# Editing a nanobody against a DUF302 protein

The surface this nanobody covers is mostly helical, with charged side chains lying beside hydrophobic ones. It belongs to a DUF302 domain-containing protein from Bacillota.

Target sequence: MFDYTVTSQKSFQEAIDSLKEALISIKFGVLWELDVPGKLQEKGVQYKRNFRILEVCNPQKAKEALEADIRVGYFLPCKIVVYVKDDITQIGTIRPTTMIQMFNNTALHSFAHEVEQELIKAIDMAK

Starting nanobody: QVQLQESGGGLVQPGGSLRLSCAASGTSISSKVMGWYRQAPGKERELVASILDDDRTGYAESVEGRFTISRDNVKNTLYLQMNSLKPEDTAMYYCRDSEYNSWGQGTQVTVSS

The predicted pose of the binder on its target:
Amino acid sequence: MFDYTVTSQKSFQEAIDSLKEALISIKFGVLWELDVPGKLQEKGVQYKRNFRILEVCNPQKAKEALEADIRVGYFLPCKIVVYVKDDITQIGTIRPTTMIQMFNNTALHSFAHEVEQELIKAIDMAK
Amino acid sequence: QVQLQESGGGLVQPGGSLRLSCAASGTSISSKVMGWYRQAPGKERELVASILDDDRTGYAESVEGRFTISRDNVKNTLYLQMNSLKPEDTAMYYCRDSEYNSWGQGTQVTVSS
């Protein structure tokens, strides 16, 4: 499965607030976030869907991953997206276990699973 | 009805300390996710600290090591201990109950010489 995506009864901003609360308490810092419609409109492109991209990082886990295989840097930092579809808030991430299959490096398997479970926990706490 | 009431703000000199309280009614704060936020003039509201249902805590980088979130389940009150306060900590501080998306009215913290 490419992604882990859940629906939420929370509003768009409420879901983002709850997600950040979960992330910082499991030591995933929000390094950067992008308000997609705001950024596109700033550049003159019309787009109105509520859509937020959060780039999140646990520094120790990032170091361990890069030491195991430097090519992991193509996928770091982890991304979580929050968007509204059909008036329902969605929270999702690409599965690290799916991404590492492209490398054929078995040393990454347990690490990718661990990170994936942590992201799923944060998303489940936020929904 | 969930109601949250912040208190404990005030004027303090740089390097000083304050303890904020968030008294809850209409819900128990025990074993649920709670957060402290702040909003400075002209800025967006930002998460300062959170405490999870299992009491794990997290802090914004700007306050880590100086602020401590805690709760008293008997008094049904959330706390934010703020030490080594800086002018940059000046803001209206709010608590949030994540389950109900309930916010308090806020308490003002002003750090000025």

Residues are numbered sequentially along each chain, not by an antibody scheme. All structures and outcomes here are computed, and none has been checked by experiment.

At the start, the binder's Val33, Tyr37, Leu47, Ser50, Arg96 and Ser98 gather around target Glu21, while its CDR2 loop reaches target Ser25, Lys27 and Met125. Each mutant is compared with the parent, meaning the best design so far.

## 1. L52Y

Q: Does L52Y, in CDR2, make the nanobody bind more tightly than the parent?

A: Yes, it is predicted to bind more tightly. Leu52 rests against target Ser25 and Met125; the larger tyrosine keeps both and reaches Ala22, Ile26 and Lys121. Nearby, binder Asp53 gains a salt bridge to target Lys121, and both it and binder Val33 meet target Met125. This broader coverage seems to outweigh packing lost at target Asp17 and Ile24. The mutant becomes the parent.

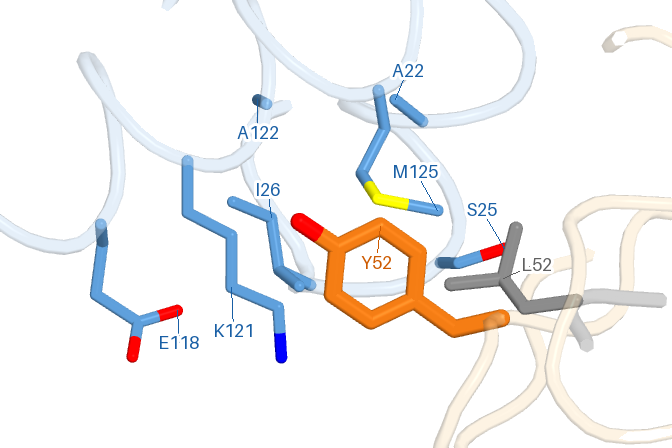
L52Y near target Ala22, Ser25, Ile26, Lys121 and Met125, with the old side chain gray, the new one orange and target residues blue. Only one of the repeated predictions is pictured each time, with dashes for its possible hydrogen bonds; some don't hold up in repeat predictions, and the text doesn't count them.

## 2. K32R

Q: Would K32R, in CDR1, make binding weaker or stronger?

A: Much weaker, according to the prediction. The edit preserves the positive charge, and neither side chain makes steady contact with the target, so the contacts do not explain the loss.

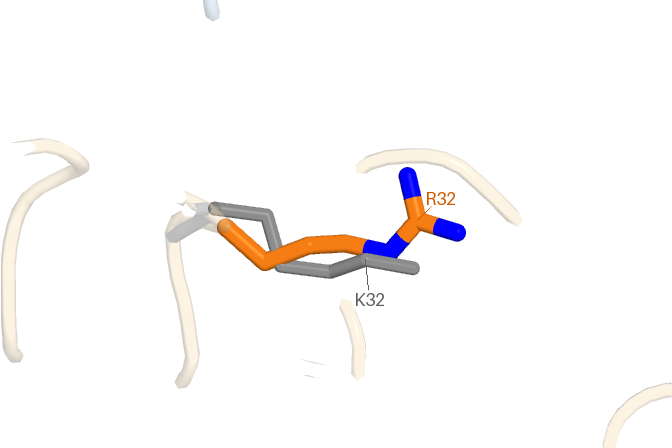
K32R, with no target residue close enough to draw.

## 3. E99K

Q: Is the CDR3 mutant E99K going to bind the target worse?

A: No, it is expected to bind better. Both glutamate and lysine only graze target Lys10, but elsewhere binder Tyr52 gains a hydrogen bond to the backbone of target Ala122. That bond may contribute, though how the charge reversal would encourage it is unclear. The parent is now L52Y+E99K.

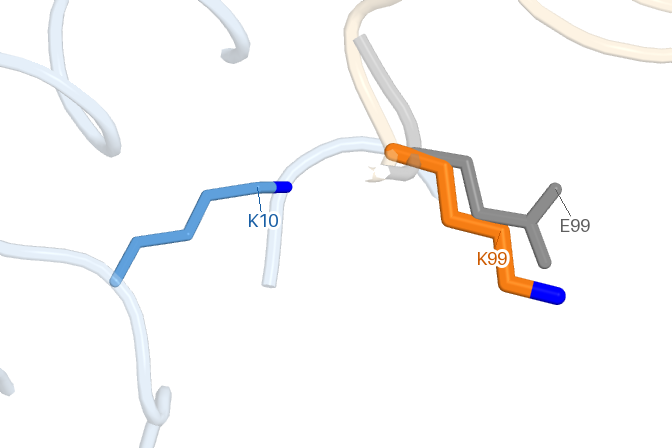
E99K beside target Lys10.

## 4. S98H

Q: Does S98H, in CDR3, hurt or help binding?

A: It hurts predicted binding badly. Ser98 hydrogen-bonds to target Ser18 and Glu21, with backbone hydrogen bonds involving target Lys10 and Ser18 too. Histidine loses these and merely brushes Lys10 and Ser18. Its ring is probably too bulky for a polar network that accommodates a small hydroxyl.

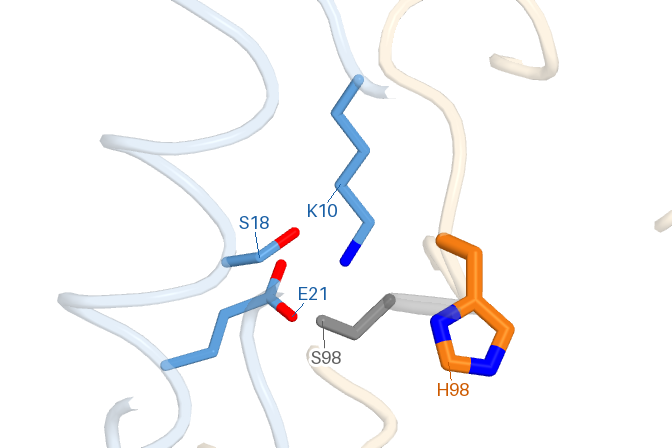
S98H with target Lys10, Ser18 and Glu21.

## 5. D53E

Q: Which direction does affinity move with D53E in CDR2?

A: Sharply downward, in the model. Glutamate keeps aspartate's salt bridge to target Lys121 and its contact with Met125, and adds packing against Lys121. Binder Arg56 even loses its close approach to that like-charged lysine. These contacts offer no clear reason for the drop.

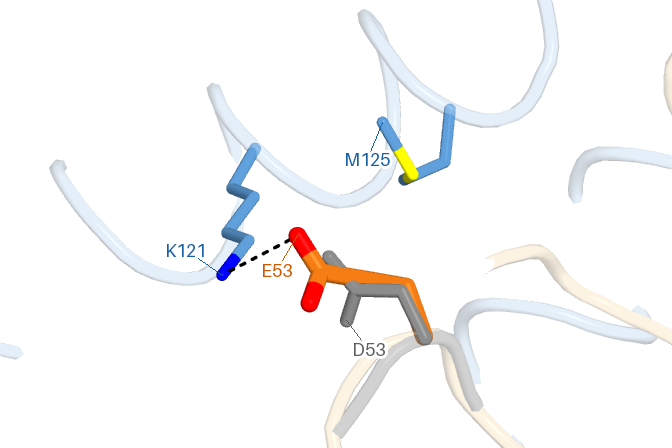
D53E with target Lys121 and Met125.

## 6. Y59F

Q: Does the CDR2 mutant Y59F bind more tightly than the parent?

A: No, predicted binding is essentially unchanged. Either ring only skims target Ile24, suggesting that the hydroxyl removed by this edit does little at the interface. The parent keeps Tyr59.

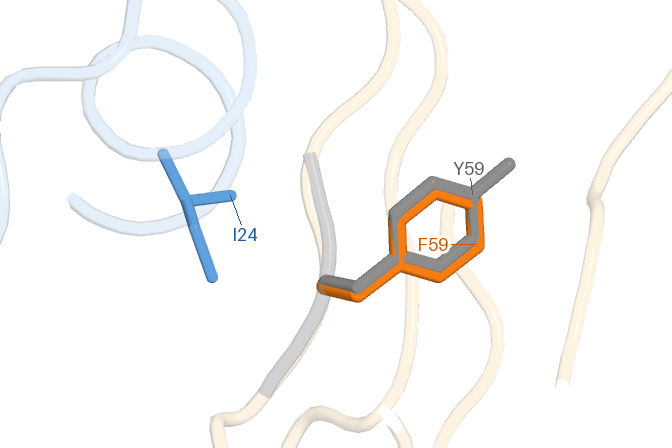
Y59F beside target Ile24.

## 7. Y52R

Q: Would Y52R bind more weakly than the parent, or more strongly?

A: Far more weakly, the model predicts. Tyr52 lies across target Ala22, Ser25, Ile26, Lys121 and Met125 and bonds to the Ala122 backbone. The arginine mutant cannot be placed reliably. A flexible, positive side chain is plausibly a poor substitute on a partly hydrophobic patch bordered by lysine.

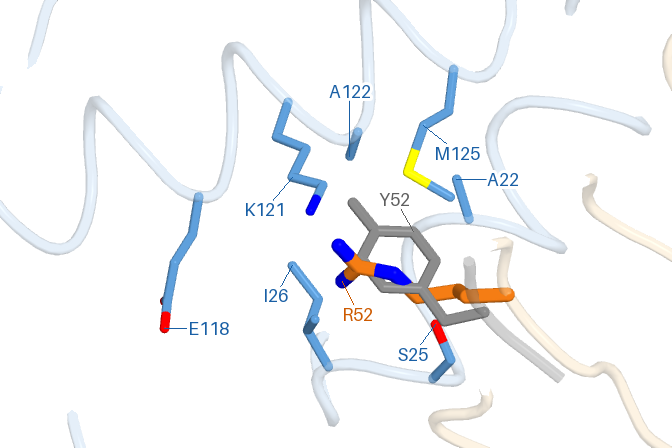
Y52R with target Ala22, Ser25, Ile26, Lys121, Ala122 and Met125.

## 8. R56F

Q: Is R56F, in CDR2, going to make binding worse?

A: Yes, computed binding is far worse. Arg56 leans on target Ile26 and forms a salt bridge with Glu118, despite sitting near the target's positive Lys121. Phenylalanine cannot supply that bridge, which may be why the mutant has no convincing bound arrangement.

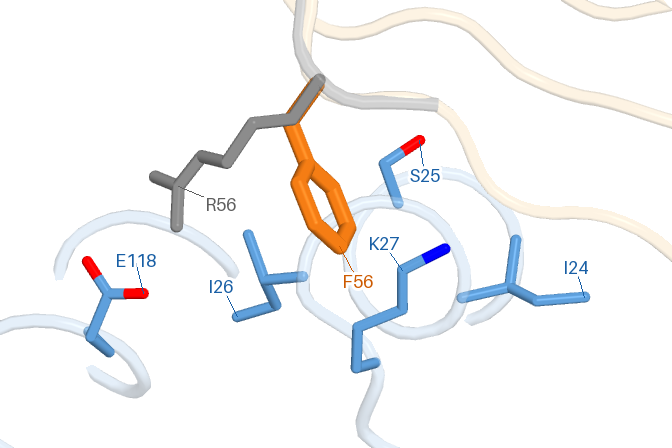
R56F laid onto the parent's pose, near target Ile26, Lys27 and Glu118.

## 9. K32F

Q: Does K32F help or hurt the nanobody's binding?

A: It is predicted to hurt a great deal. In this parent Lys32 makes only glancing contact with target Met125, as does its replacement. However, binder Ser98 loses hydrogen bonds to target Ser18 and Glu21. Since arginine also fares poorly here, Lys32 may matter indirectly, perhaps through loop shape.

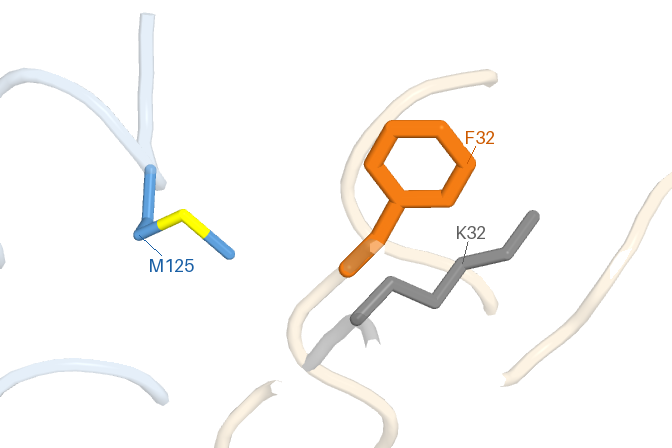
K32F beside target Met125.

## 10. Y52F

Q: Which way does affinity move with Y52F?

A: Predicted affinity falls steeply. Phenylalanine covers the same patch and touches target Ala122, but lacks the hydroxyl to bond with its backbone. Binder Ser50 also loses its hydrogen bonds to target Ser25, and binder Arg96 its bond to the target Glu14 backbone. The hydroxyl may help align the wider interface.

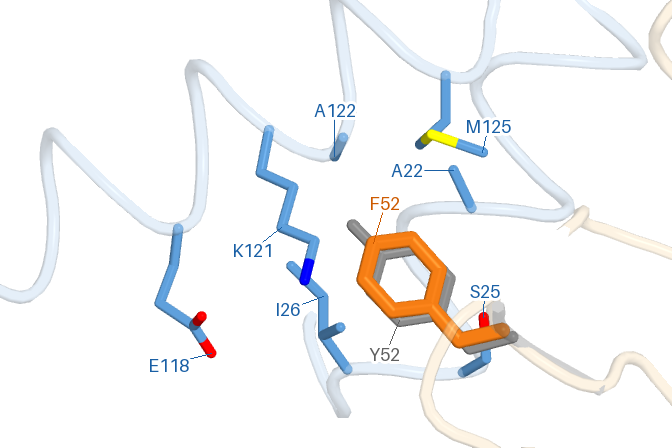
Y52F with target Ala22, Ser25, Ile26, Lys121, Ala122 and Met125.

## 11. V33H

Q: Does V33H, in CDR1, give tighter binding than the parent?

A: No, modelled binding is much weaker. Val33 nestles against target Glu21 and Met125, whereas the histidine mutant has no dependable placement. A larger, more polar side chain probably crowds this central position.

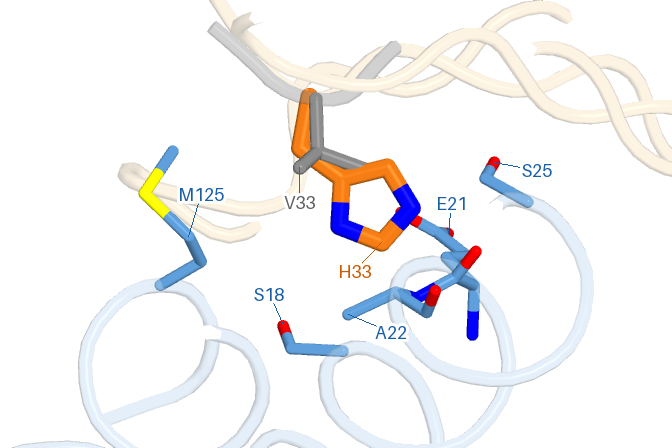
V33H laid onto the parent's pose, near target Glu21, Ala22 and Met125.

## 12. G58L

Q: Would G58L, in CDR2, weaken binding or strengthen it?

A: It is expected to weaken it greatly. Gly58 lightly touches target Ile24, Ser25 and Lys27, and with leucine the model finds no trustworthy complex. Having no side chain may let glycine bring the binder's backbone close to the end of the target helix.

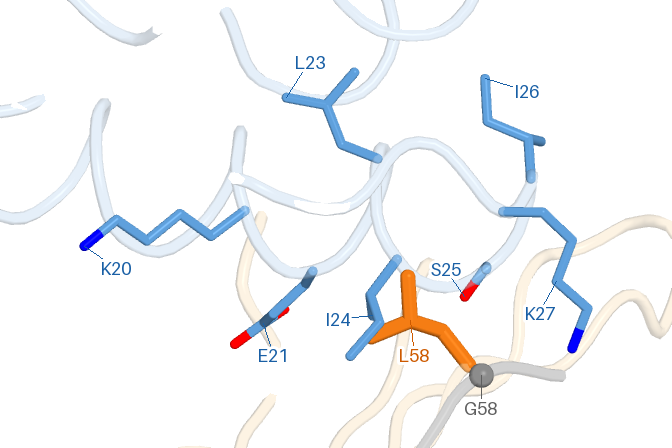
G58L laid onto the parent's pose, near target Ile24, Ser25 and Lys27.

## 13. S98Y

Q: Is the S98Y mutant going to bind worse?

A: Yes, much worse by prediction. Serine's hydrogen bonds to target Lys10, Ser18 and Glu21 give way to a complex too uncertain to interpret. Tyrosine also carries a hydroxyl, but much farther from the backbone. Together with S98H, this suggests that the site has little room for a ring.

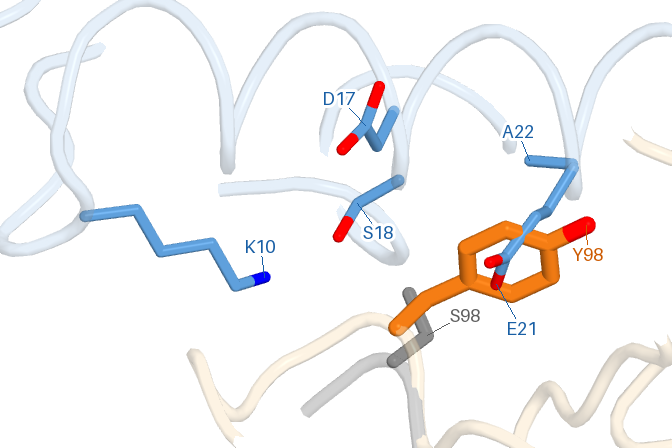
S98Y laid onto the parent's pose, near target Lys10, Ser18 and Glu21.

## 14. R56H

Q: Does R56H hurt or help binding?

A: It hurts computed binding severely, leaving the nanobody's position unresolved. Histidine is shorter than arginine and mostly neutral, so it is unlikely to preserve the salt bridge to target Glu118. As with R56F, the loss of reach and charge is a plausible cause.

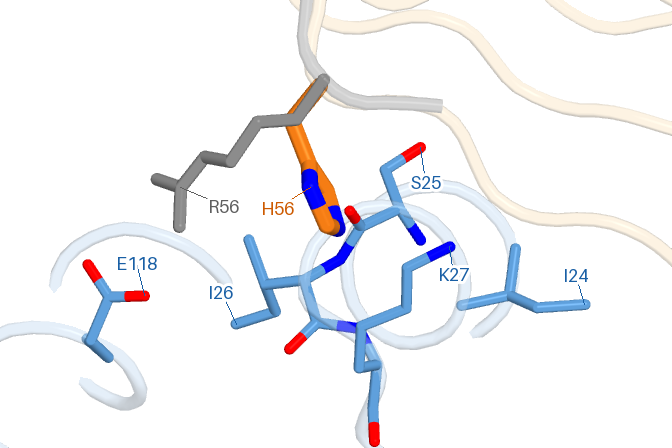
R56H laid onto the parent's pose, near target Ile26, Lys27 and Glu118.

## 15. N101G

Q: In which direction does N101G, in CDR3, move affinity?

A: Upward, in the prediction. Asn101 touches and hydrogen-bonds to target Glu14, while glycine has no lasting target contact. Binder Arg56 also loses its packing against target Ile26, but binder Lys99 gains a backbone hydrogen bond to target Lys10. Glycine's flexibility may let CDR3 settle more comfortably. The edit is carried into the parent.

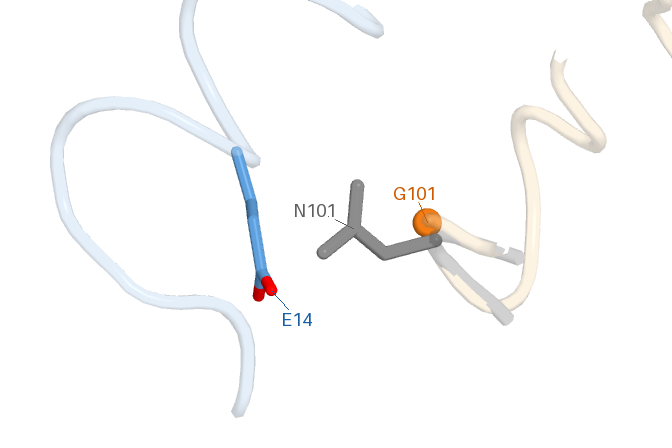
N101G beside target Glu14.

## 16. D54F

Q: Does the CDR2 mutant D54F bind more tightly?

A: No, predicted binding is far weaker. Asp54 only brushes target Lys121, yet the phenylalanine mutant cannot be positioned with confidence. So slight a contact explains little, though aspartate may support the loop's turn or complement the nearby positive charge.

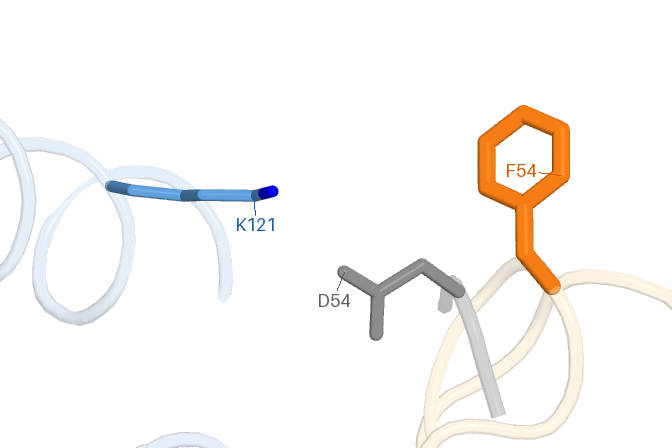
D54F beside target Lys121.

## 17. Y52E

Q: Would Y52E make binding weaker or stronger?

A: Much weaker, as modelled, with no reliable bound structure. Glutamate probably cannot reproduce the ring's broad packing around target Ile26 and Met125, and when charged it cannot donate a hydrogen bond to the target Ala122 backbone.

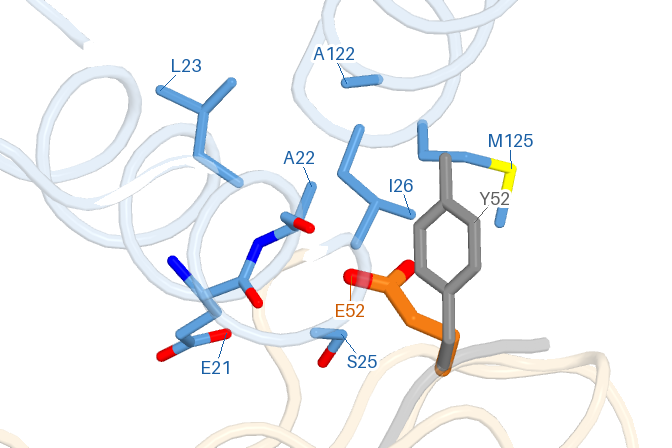
Y52E laid onto the parent's pose, near target Ala22, Ser25, Ile26, Ala122 and Met125.

## The resulting design

The best design is L52Y+E99K+N101G. It is predicted to bind far better than the starting nanobody, and its interface is modelled with confidence.

Final sequence: QVQLQESGGGLVQPGGSLRLSCAASGTSISSKVMGWYRQAPGKERELVASIYDDDRTGYAESVEGRFTISRDNVKNTLYLQMNSLKPEDTAMYYCRDSKYGSWGQGTQVTVSS

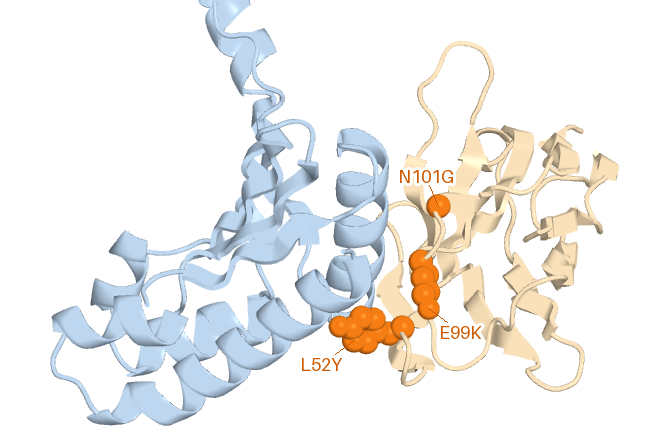
The final complex, with the target pale blue, the binder pale orange and the side chains changed by L52Y+E99K+N101G as orange spheres.

## What this target wants

The predictions favor tyrosine at binder position 52, with its ring spanning target Ala22, Ser25, Ile26, Lys121 and Met125 and its hydroxyl reaching the Ala122 backbone. Leucine, phenylalanine, arginine and glutamate all fare worse. Beside it they favor matched charges: binder Asp53 against target Lys121, and binder Arg56 against target Glu118.

Target Glu21 is the other hub. It meets the binder's compact Val33 and small, hydrogen-bonding Ser98, along with Tyr37, Leu47, Ser50 and the salt-bridging Arg96, four positions left untested. In CDR3, lysine at 99 and glycine at 101 are preferred, apparently for indirect reasons.

The predictions argue against bulk at binder positions 33, 58 and 98, and against rings in place of Asp54 or Arg56. They also favor keeping the binder's Lys32 and Asp53, where even edits that preserve charge carry a large predicted cost.